# Fitting a nanobody to a DUF2513 protein

The target is a DUF2513 domain-containing protein from Bacillaceae, and the binder is a nanobody of 118 residues. Both chains are numbered sequentially, so nanobody positions don't follow a standard antibody scheme.

Target sequence: MRRDMELVRKILIDTAEGVSDYNLQLGRYADADVENVRLDEKLIYHIKIMCQKDLLTFKTMDELEGDCKIFDVELTWEGQDYLSAIEDDTIWNKTKGIAKEKGLEIAKISFEVVKNLAIQQSKKMLGIE

Starting nanobody: QVQLVESGGGLVQPGGSLRLSCVASGFTFLSLLDNWFRQAPGKEREFVAGVEIIDGSTYYADSVKGRFTVSRDDAKNTVYLQMNSLKPEDTGVYYCKRRDLRTGLDLWGQGTQVTVSS

The two are predicted to dock like this:
């Protein structure tokens, strides 16, 4: 499963706006809910790697039938700093555009380089060195 | 509070086209998948089409593949269903559905009637 930076960014924004709980369906259906299970696995994977990168903290509780509750999702100091760099849609779209013009997918470059590119675009738009 | 409102249904002749819309209002991070379902009189609701919110991947029931196209406008938080080459068997009430990730519960719209008849 590859890192999806759009989902990372959305999780940061939603958490800052007060979303702290998720009720997920993990690994339990062979019917019309298969896409929900796959997408919920993608969501918790991103929350876990964002925690490993020290962007957020969270807790889990396993429920019956393979469901999972994620709760107390909170941004760390580093998570707030990263969010500040990429939160603006205009800055974000310009940052992605620069990576694409250089033949790079934004998911394949380090979080620090993405942050620095976004900060550079913010300074450029404001006319600040 | 999230609300889902469908529109665009109506009466159309066989072979005709309709475009349904579903507008969602409320918080932005509620679901990862927008779905269309339909229900014919006396039958259970059935899946029609779906689109992933983040990467745009689409899914279709076999009965509508090649005739229907699902899409999203992220800025308007709206999902569309373009229905072409409509058949009498497509008649029913069409619902949009999203799962509210915070509660784990399904959110359904009120539905819009589609009638394919000569």

The structures here are all modeled, so read every effect on binding as a prediction.

The starting design sets its three CDR loops against a surface of helices and loops. Leu32 and Leu33 in CDR1 rest on the target's helical Leu39, as does Glu52 in CDR2, which also forms a salt bridge with target Arg38. Nearby, the binder's Ile54 lies against target Leu7 and Lys10, and its Tyr59 reaches target Glu35 and Arg38. In CDR3, Arg99 pairs with target Asp40, while Leu101 and Arg102 use their backbones to hydrogen bond with target Asn23.

Each variant is built on the best design so far, called the reference, and compared with it. Edits always refer to nanobody residues.

## The rim around target Val19

When Arg102→Tyr is modeled in CDR3, the complex is about as stable as before. The arginine lies against target Val19, whereas the tyrosine leans on target Asp21, and binder Leu32 picks up target Leu43. The backbone hydrogen bond from position 102 to target Asn23 survives, which suggests that the main chain matters more here than the side chain. The reference keeps its arginine.

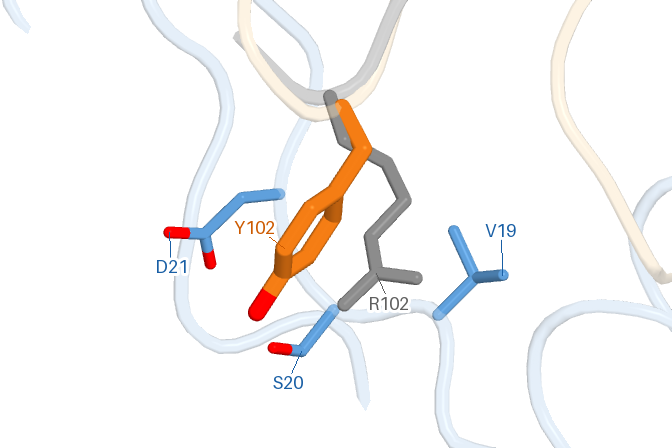
Arg102→Tyr beside target Val19, Ser20 and Asp21, with the old side chain in gray, the new one in orange and the target in blue. The close-ups each come from a single predicted structure, whose polar contacts are dashed; some don't hold up in repeat predictions, and the text doesn't count them.

From what the model says, Leu30→Ile in CDR1 together with Ser57→Tyr in CDR2 likely enhances binding. Leu30 has no lasting contact with the target, but isoleucine, which branches closer to the backbone, settles against target Asp14 and Val19. Position 57 makes no consistent contact as either residue. Elsewhere, binder Asp55 gains a salt bridge to target Lys42, though it also comes near the like charge of target Asp4. The two edits can't be credited separately, and both enter the reference.

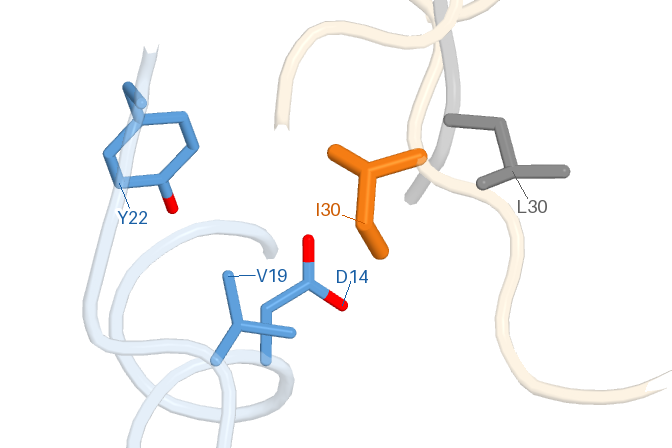
Leu30→Ile with target Asp14, Val19 and Tyr22.

## Along the helices at target Leu39 and Leu7

The variant with Leu33→Tyr and Leu101→Tyr is predicted to bind far less strongly than the reference. In the reference, Leu33 covers target Leu39 and Leu101 pairs backbone to backbone with target Asn23. With both tyrosines, the model cannot place the nanobody reliably, so there are no new contacts to read. The larger rings may not fit this arrangement, and both are set aside.

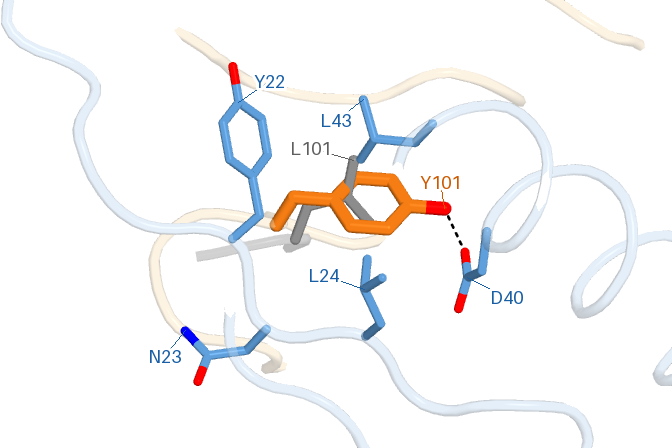
Leu101→Tyr with target Tyr22, Asn23, Leu24, Asp40 and Leu43.

When Glu52→Tyr, Ile53→Trp and Arg102→Lys are modeled together, the complex is severely destabilized. The variant gives up the salt bridge from Glu52 to target Arg38, adds a bulky ring at a position with no regular target contact, and shortens the basic side chain near target Asn23. No dependable binding geometry emerges, and the blame can't be divided. The reference stands.

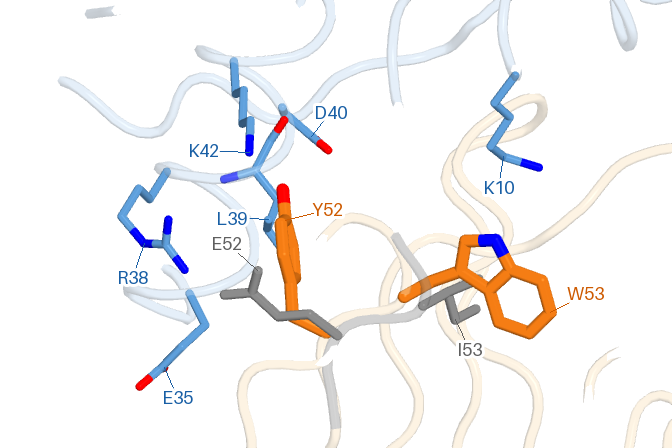
Glu52→Tyr and Ile53→Trp laid onto the earlier design's pose, near target Lys10, Arg38, Leu39 and Lys42.

The model suggests that Leu33→Tyr on its own greatly diminishes binding. A leucine against target Leu39 is a simple hydrophobic match, and replacing it with a longer, polar-tipped ring leaves the docking uncertain. In this reference, the one edit is enough to upset the interface, perhaps because its surroundings cannot accommodate the ring. It is not kept.

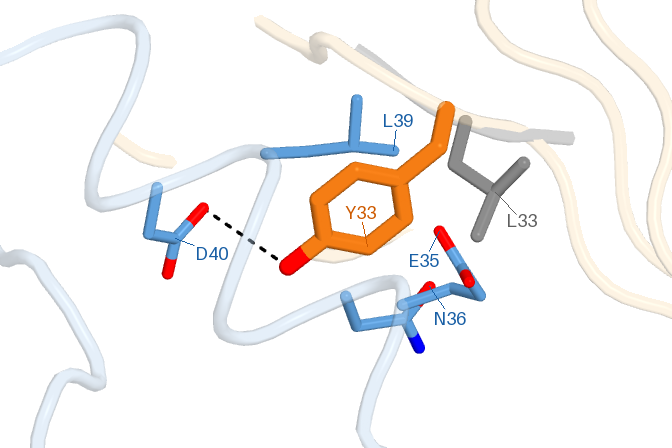
Leu33→Tyr with target Glu35, Asn36, Leu39 and Asp40.

With Ile54→Arg and Arg99→Gln, predicted binding is much weaker than the reference's. Ile54 normally nestles against target Glu6, Leu7 and Lys10, while Arg99 touches target Asn36 and pairs with Asp40. The edits put a positive charge near a target lysine and remove one from beside a target aspartate. Either could explain why the model finds no convincing placement, and neither is retained.

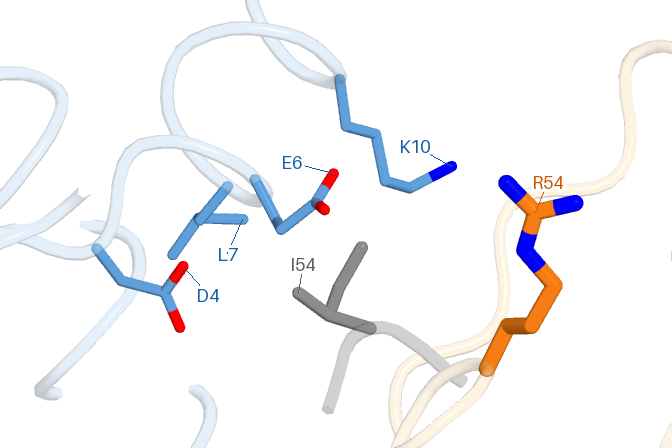
Ile54→Arg laid onto the earlier design's pose, with target Asp4, Glu6, Leu7 and Lys10.

When Leu33→Tyr, Glu52→Tyr and Leu101→Tyr are modeled together, the complex is stabilized. The nanobody shifts on the target. Tyr33 extends the old contact with target Leu39 to Asn36 and Asp40, and hydrogen bonds to Asp40. Tyr101 keeps the backbone pairing with target Asn23, lays its ring among target Tyr22, Leu24 and Leu43, and also hydrogen bonds to Asp40. Tyr52 gives up the salt bridge to target Arg38 and lies against target Leu39 and Lys42.

The neighbors adjust too. Binder Tyr59 moves its hydrogen bond from target Arg38 to Asn36 and reaches target Leu39. Binder Asn35 also bonds to target Asn36, while binder Asp55 loses its salt bridge.

This variant differs from the earlier Tyr33 and Tyr101 pair only at position 52, so Glu52→Tyr makes the difference in that setting. Plausibly, releasing target Arg38 lets the nanobody move to where the other rings fit. All three tyrosines join the reference.

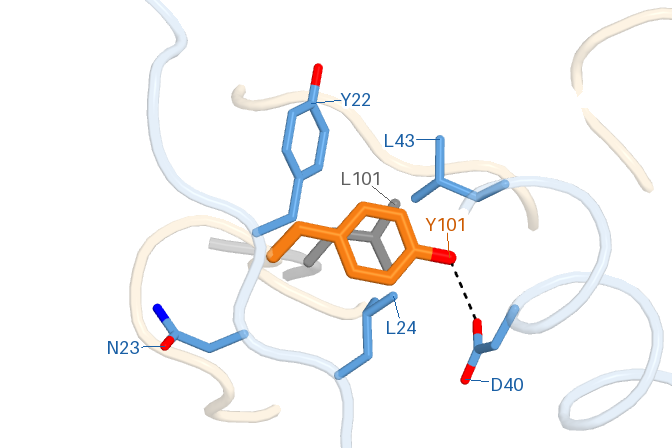
Leu101→Tyr among target Tyr22, Asn23, Leu24, Asp40 and Leu43.

## The side chains facing target Leu43 and Lys42

According to the model, Tyr101→Met likely has little effect on binding. Methionine loses the ring's packing and its hydrogen bond to target Asp40. However, it keeps the backbone pairing with target Asn23 and adds to the bonding there, and binder Arg99 finds a hydrogen bond to target Gln25. These gains may offset the loss, so the ring looks less essential than its contacts imply. Tyr101 stays.

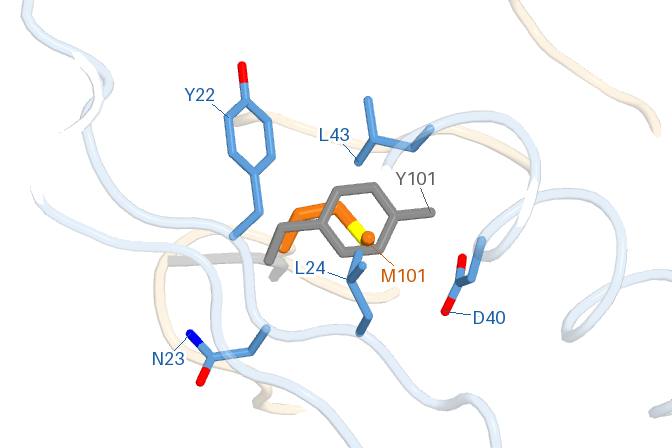
Tyr101→Met with target Tyr22, Asn23, Leu24, Asp40 and Leu43.

The Tyr52→Asn variant is predicted to bind less strongly than the reference. Asparagine still touches target Leu39 but no longer reaches Lys42. Packing also falls away between binder Ile30 and target Tyr22, binder Tyr33 and target Asp40, and binder Tyr59 and target Leu39. The ring at 52 therefore seems to help seat its neighbors as well as covering surface itself, and it remains in the reference.

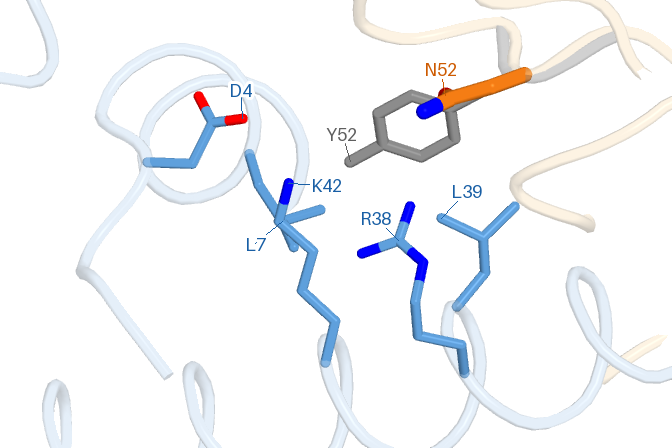
Tyr52→Asn near target Leu7, Arg38, Leu39 and Lys42.

## The stretch from target Asp31 to Asp40

Modeling Tyr52→Leu with Tyr59→Ser sharply destabilizes the complex. Both rings rest on target Leu39 in the reference, and Tyr59 also spreads across target Asp33, Glu35 and Asn36. Leucine stays hydrophobic and serine keeps a hydroxyl, but neither has a tyrosine's reach. The lost surface may be why no trustworthy pose appears, though the edits can't be separated. Both are dropped.

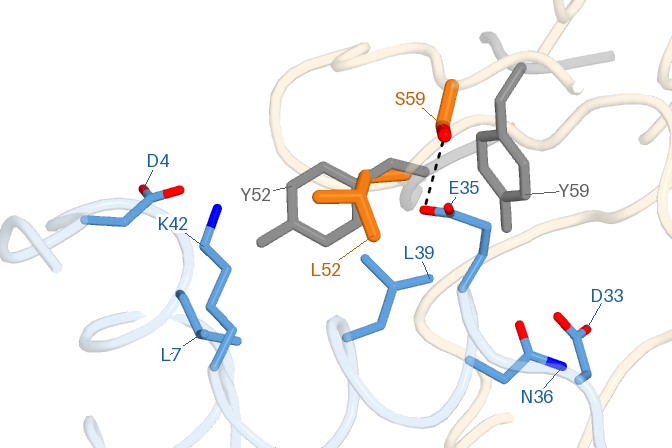
Tyr59→Ser and Tyr52→Leu with target Asp33, Glu35, Asn36, Leu39 and Lys42.

From what the model says, Tyr59→Trp with Arg102→Lys likely leaves binding about the same. Tryptophan still covers target Asp33, Glu35 and Leu39, and it exchanges the hydrogen bond to target Asn36 for one to Asp33. Lys102 keeps the backbone bond to target Asn23, just as tyrosine did. Another large aromatic with a hydrogen bond donor appears acceptable at 59, but the reference is unchanged.

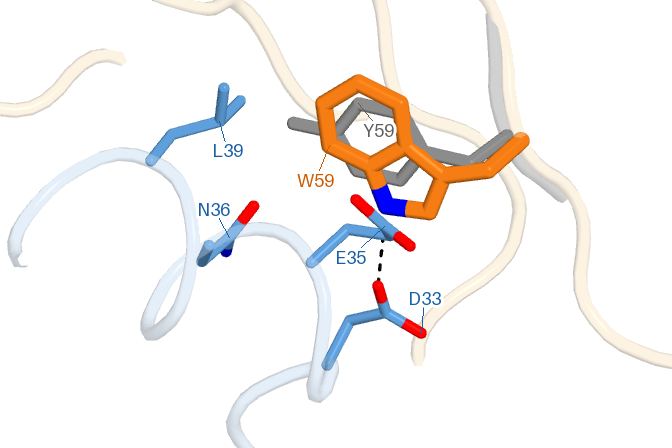
Tyr59→Trp against target Asp33, Glu35, Asn36 and Leu39.

For Asn35→Trp combined with Gly104→Ala, predicted binding falls far below the reference's. Binder Asn35 makes a compact hydrogen bond to target Asn36, while Gly104 only grazes target Asn23 and Gln25. Tryptophan may crowd the first site, or alanine may restrict the bend of CDR3. The model offers no reliable complex to tell these apart, and both edits are discarded.

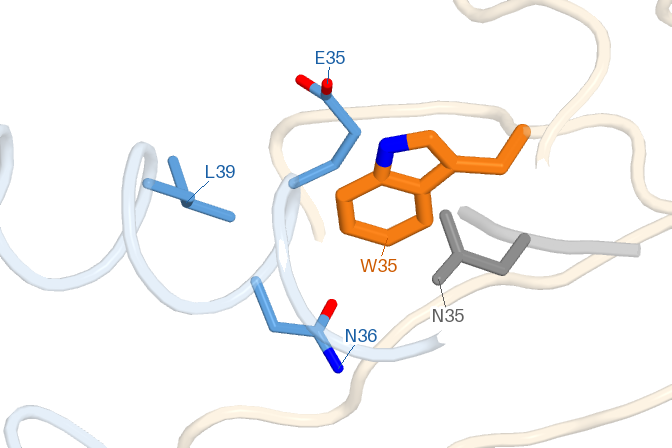
Asn35→Trp with target Glu35, Asn36 and Leu39.

When Leu32→Arg and Tyr59→Asn are modeled, the complex is heavily destabilized, with no well-defined docking. Leu32 sits against target Leu7 and Leu43, a greasy spot likely to be unwelcoming to a charge. Asparagine at 59 can still form hydrogen bonds but lacks the ring that spans target Asp33 to Leu39. Either change could be responsible, and the reference carries on without them.

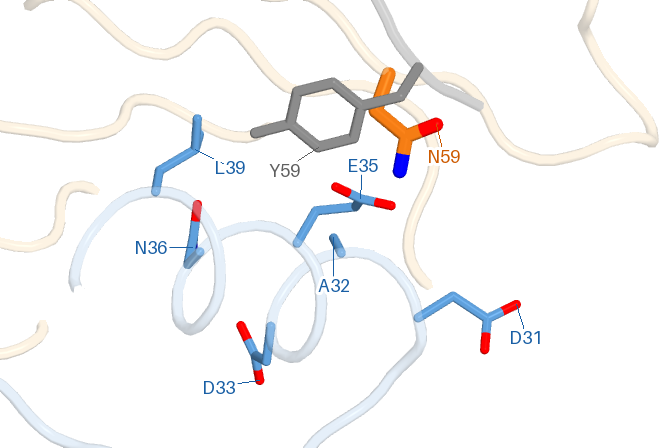
Tyr59→Asn near target Asp33, Glu35, Asn36 and Leu39.

The model indicates that Leu32→Met, Arg99→Asn and Tyr101→Asn together likely diminish binding a great deal. Methionine is a mild substitute beside target Leu7 and Leu43. The asparagines, though, remove both the Arg99 salt bridge and the Tyr101 side chain that bonds to target Asp40. Losing these together is a plausible cause, but the placement is too uncertain to confirm it. None is adopted.

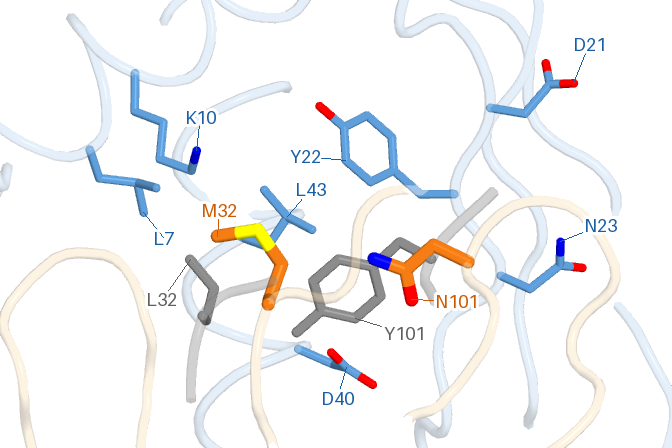
Tyr101→Asn and Leu32→Met with target Leu7, Tyr22, Asn23, Asp40 and Leu43.

The variant carrying Asn35→Tyr and Asp106→Ala is expected to bind far more weakly than the reference. Binder Asp106 lies close to target Asp31, so removing its charge might relieve repulsion. Yet the variant also replaces the small partner of target Asn36 with a ring, and the model cannot settle on a pose. Crowding at 35 would fit the tryptophan result too, though neither ring is tested alone. The reference holds.

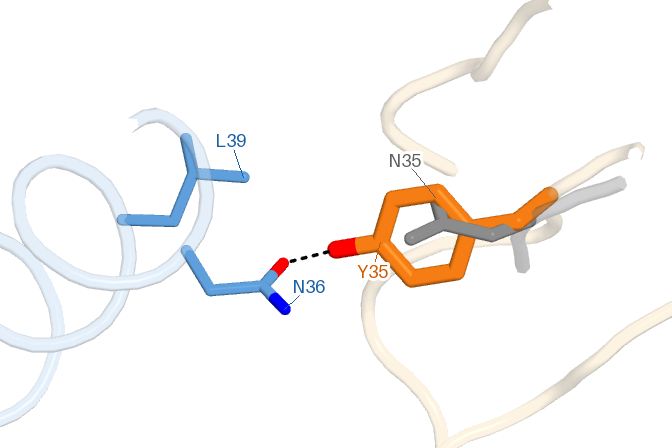
Asn35→Tyr with target Asn36 and Leu39.

Modeled together, Tyr59→His and Arg99→Asn greatly destabilize the complex. Histidine offers a smaller, more polar ring where Tyr59 covers target Glu35 and Leu39, and asparagine cannot form the salt bridge to target Asp40. No credible arrangement results. Every variant that replaces Arg99 fares badly, but always alongside other edits, so its own share is unknown. Neither edit goes forward.

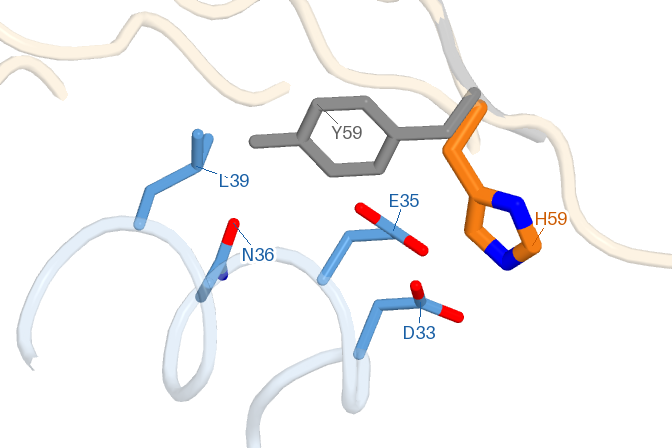
Tyr59→His laid onto the earlier design's pose, with target Asp33, Glu35, Asn36 and Leu39.

## CDR1 and the loop at target Asn23

From what the model says, Ile30→Leu likely enhances binding. This restores the starting residue and gives up isoleucine's packing against target Asp14, Val19 and Tyr22, with no lasting contact in return. The gains appear in CDR3. Arg99 leaves its salt bridge with target Asp40 to bond with the backbone of target Asn23 and rest on Gln25, and Tyr101 strengthens its backbone bonding to Asn23. The contacts at position 30 don't explain the improvement, which may come from a resettling of the loops. This variant becomes the reference.

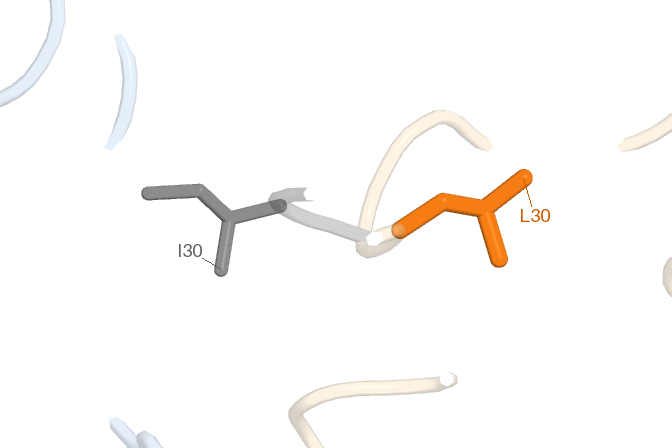
Ile30→Leu with the old binder laid onto the new pose, where no target residue is close enough to be drawn.

## What this target wants

That last variant is the best design overall, with a confidently modeled interface and predicted binding far better than the start. It differs from the starting nanobody by Leu33→Tyr, Glu52→Tyr, Ser57→Tyr and Leu101→Tyr.

Final nanobody: QVQLVESGGGLVQPGGSLRLSCVASGFTFLSLYDNWFRQAPGKEREFVAGVYIIDGYTYYADSVKGRFTVSRDDAKNTVYLQMNSLKPEDTGVYYCKRRDYRTGLDLWGQGTQVTVSS

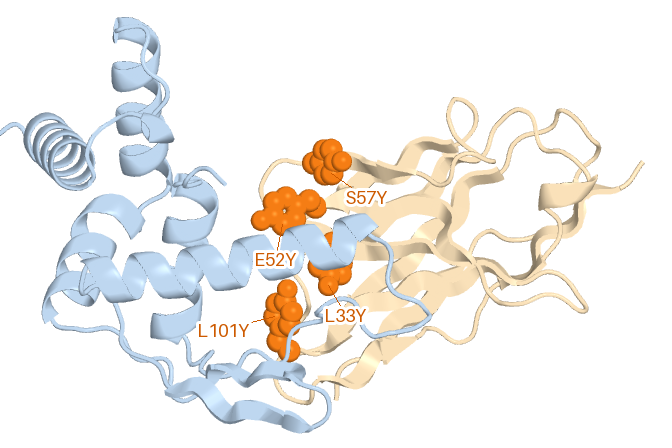
The whole final complex, with the target in pale blue, the binder in pale orange and the side chains that differ from the start as orange spheres.

The predictions favor a cluster of aromatic side chains around the target's Leu39, supplied by binder positions 33, 52 and 59. Tyr33 also hydrogen bonds to target Asp40, but helps only as part of the combination that includes Tyr52. Position 52 prefers tyrosine to asparagine, and 59 appears to accept tyrosine or tryptophan. Tyr57 ends up bonded to target Glu35, although its contribution is never isolated.

Around that cluster, the favored designs keep hydrophobic residues at binder positions 32 and 54, facing target Leu43 and Leu7 respectively, and a small polar Asn35 for target Asn36. CDR3 holds target Asn23 through the backbone at 101 and 102, where the side chains have some freedom: tyrosine or methionine at 101, and arginine, lysine or tyrosine at 102. Arg99 is worth keeping, though the best design does without its salt bridge.

The predictions argue against shrinking the ring at 52. Less firmly, since these edits only come in combinations, they disfavor smaller residues at 59, bulky ones at 35, and arginine at 32 or 54. They also favor leucine over isoleucine at 30 in the final setting, even though isoleucine touches more of the target.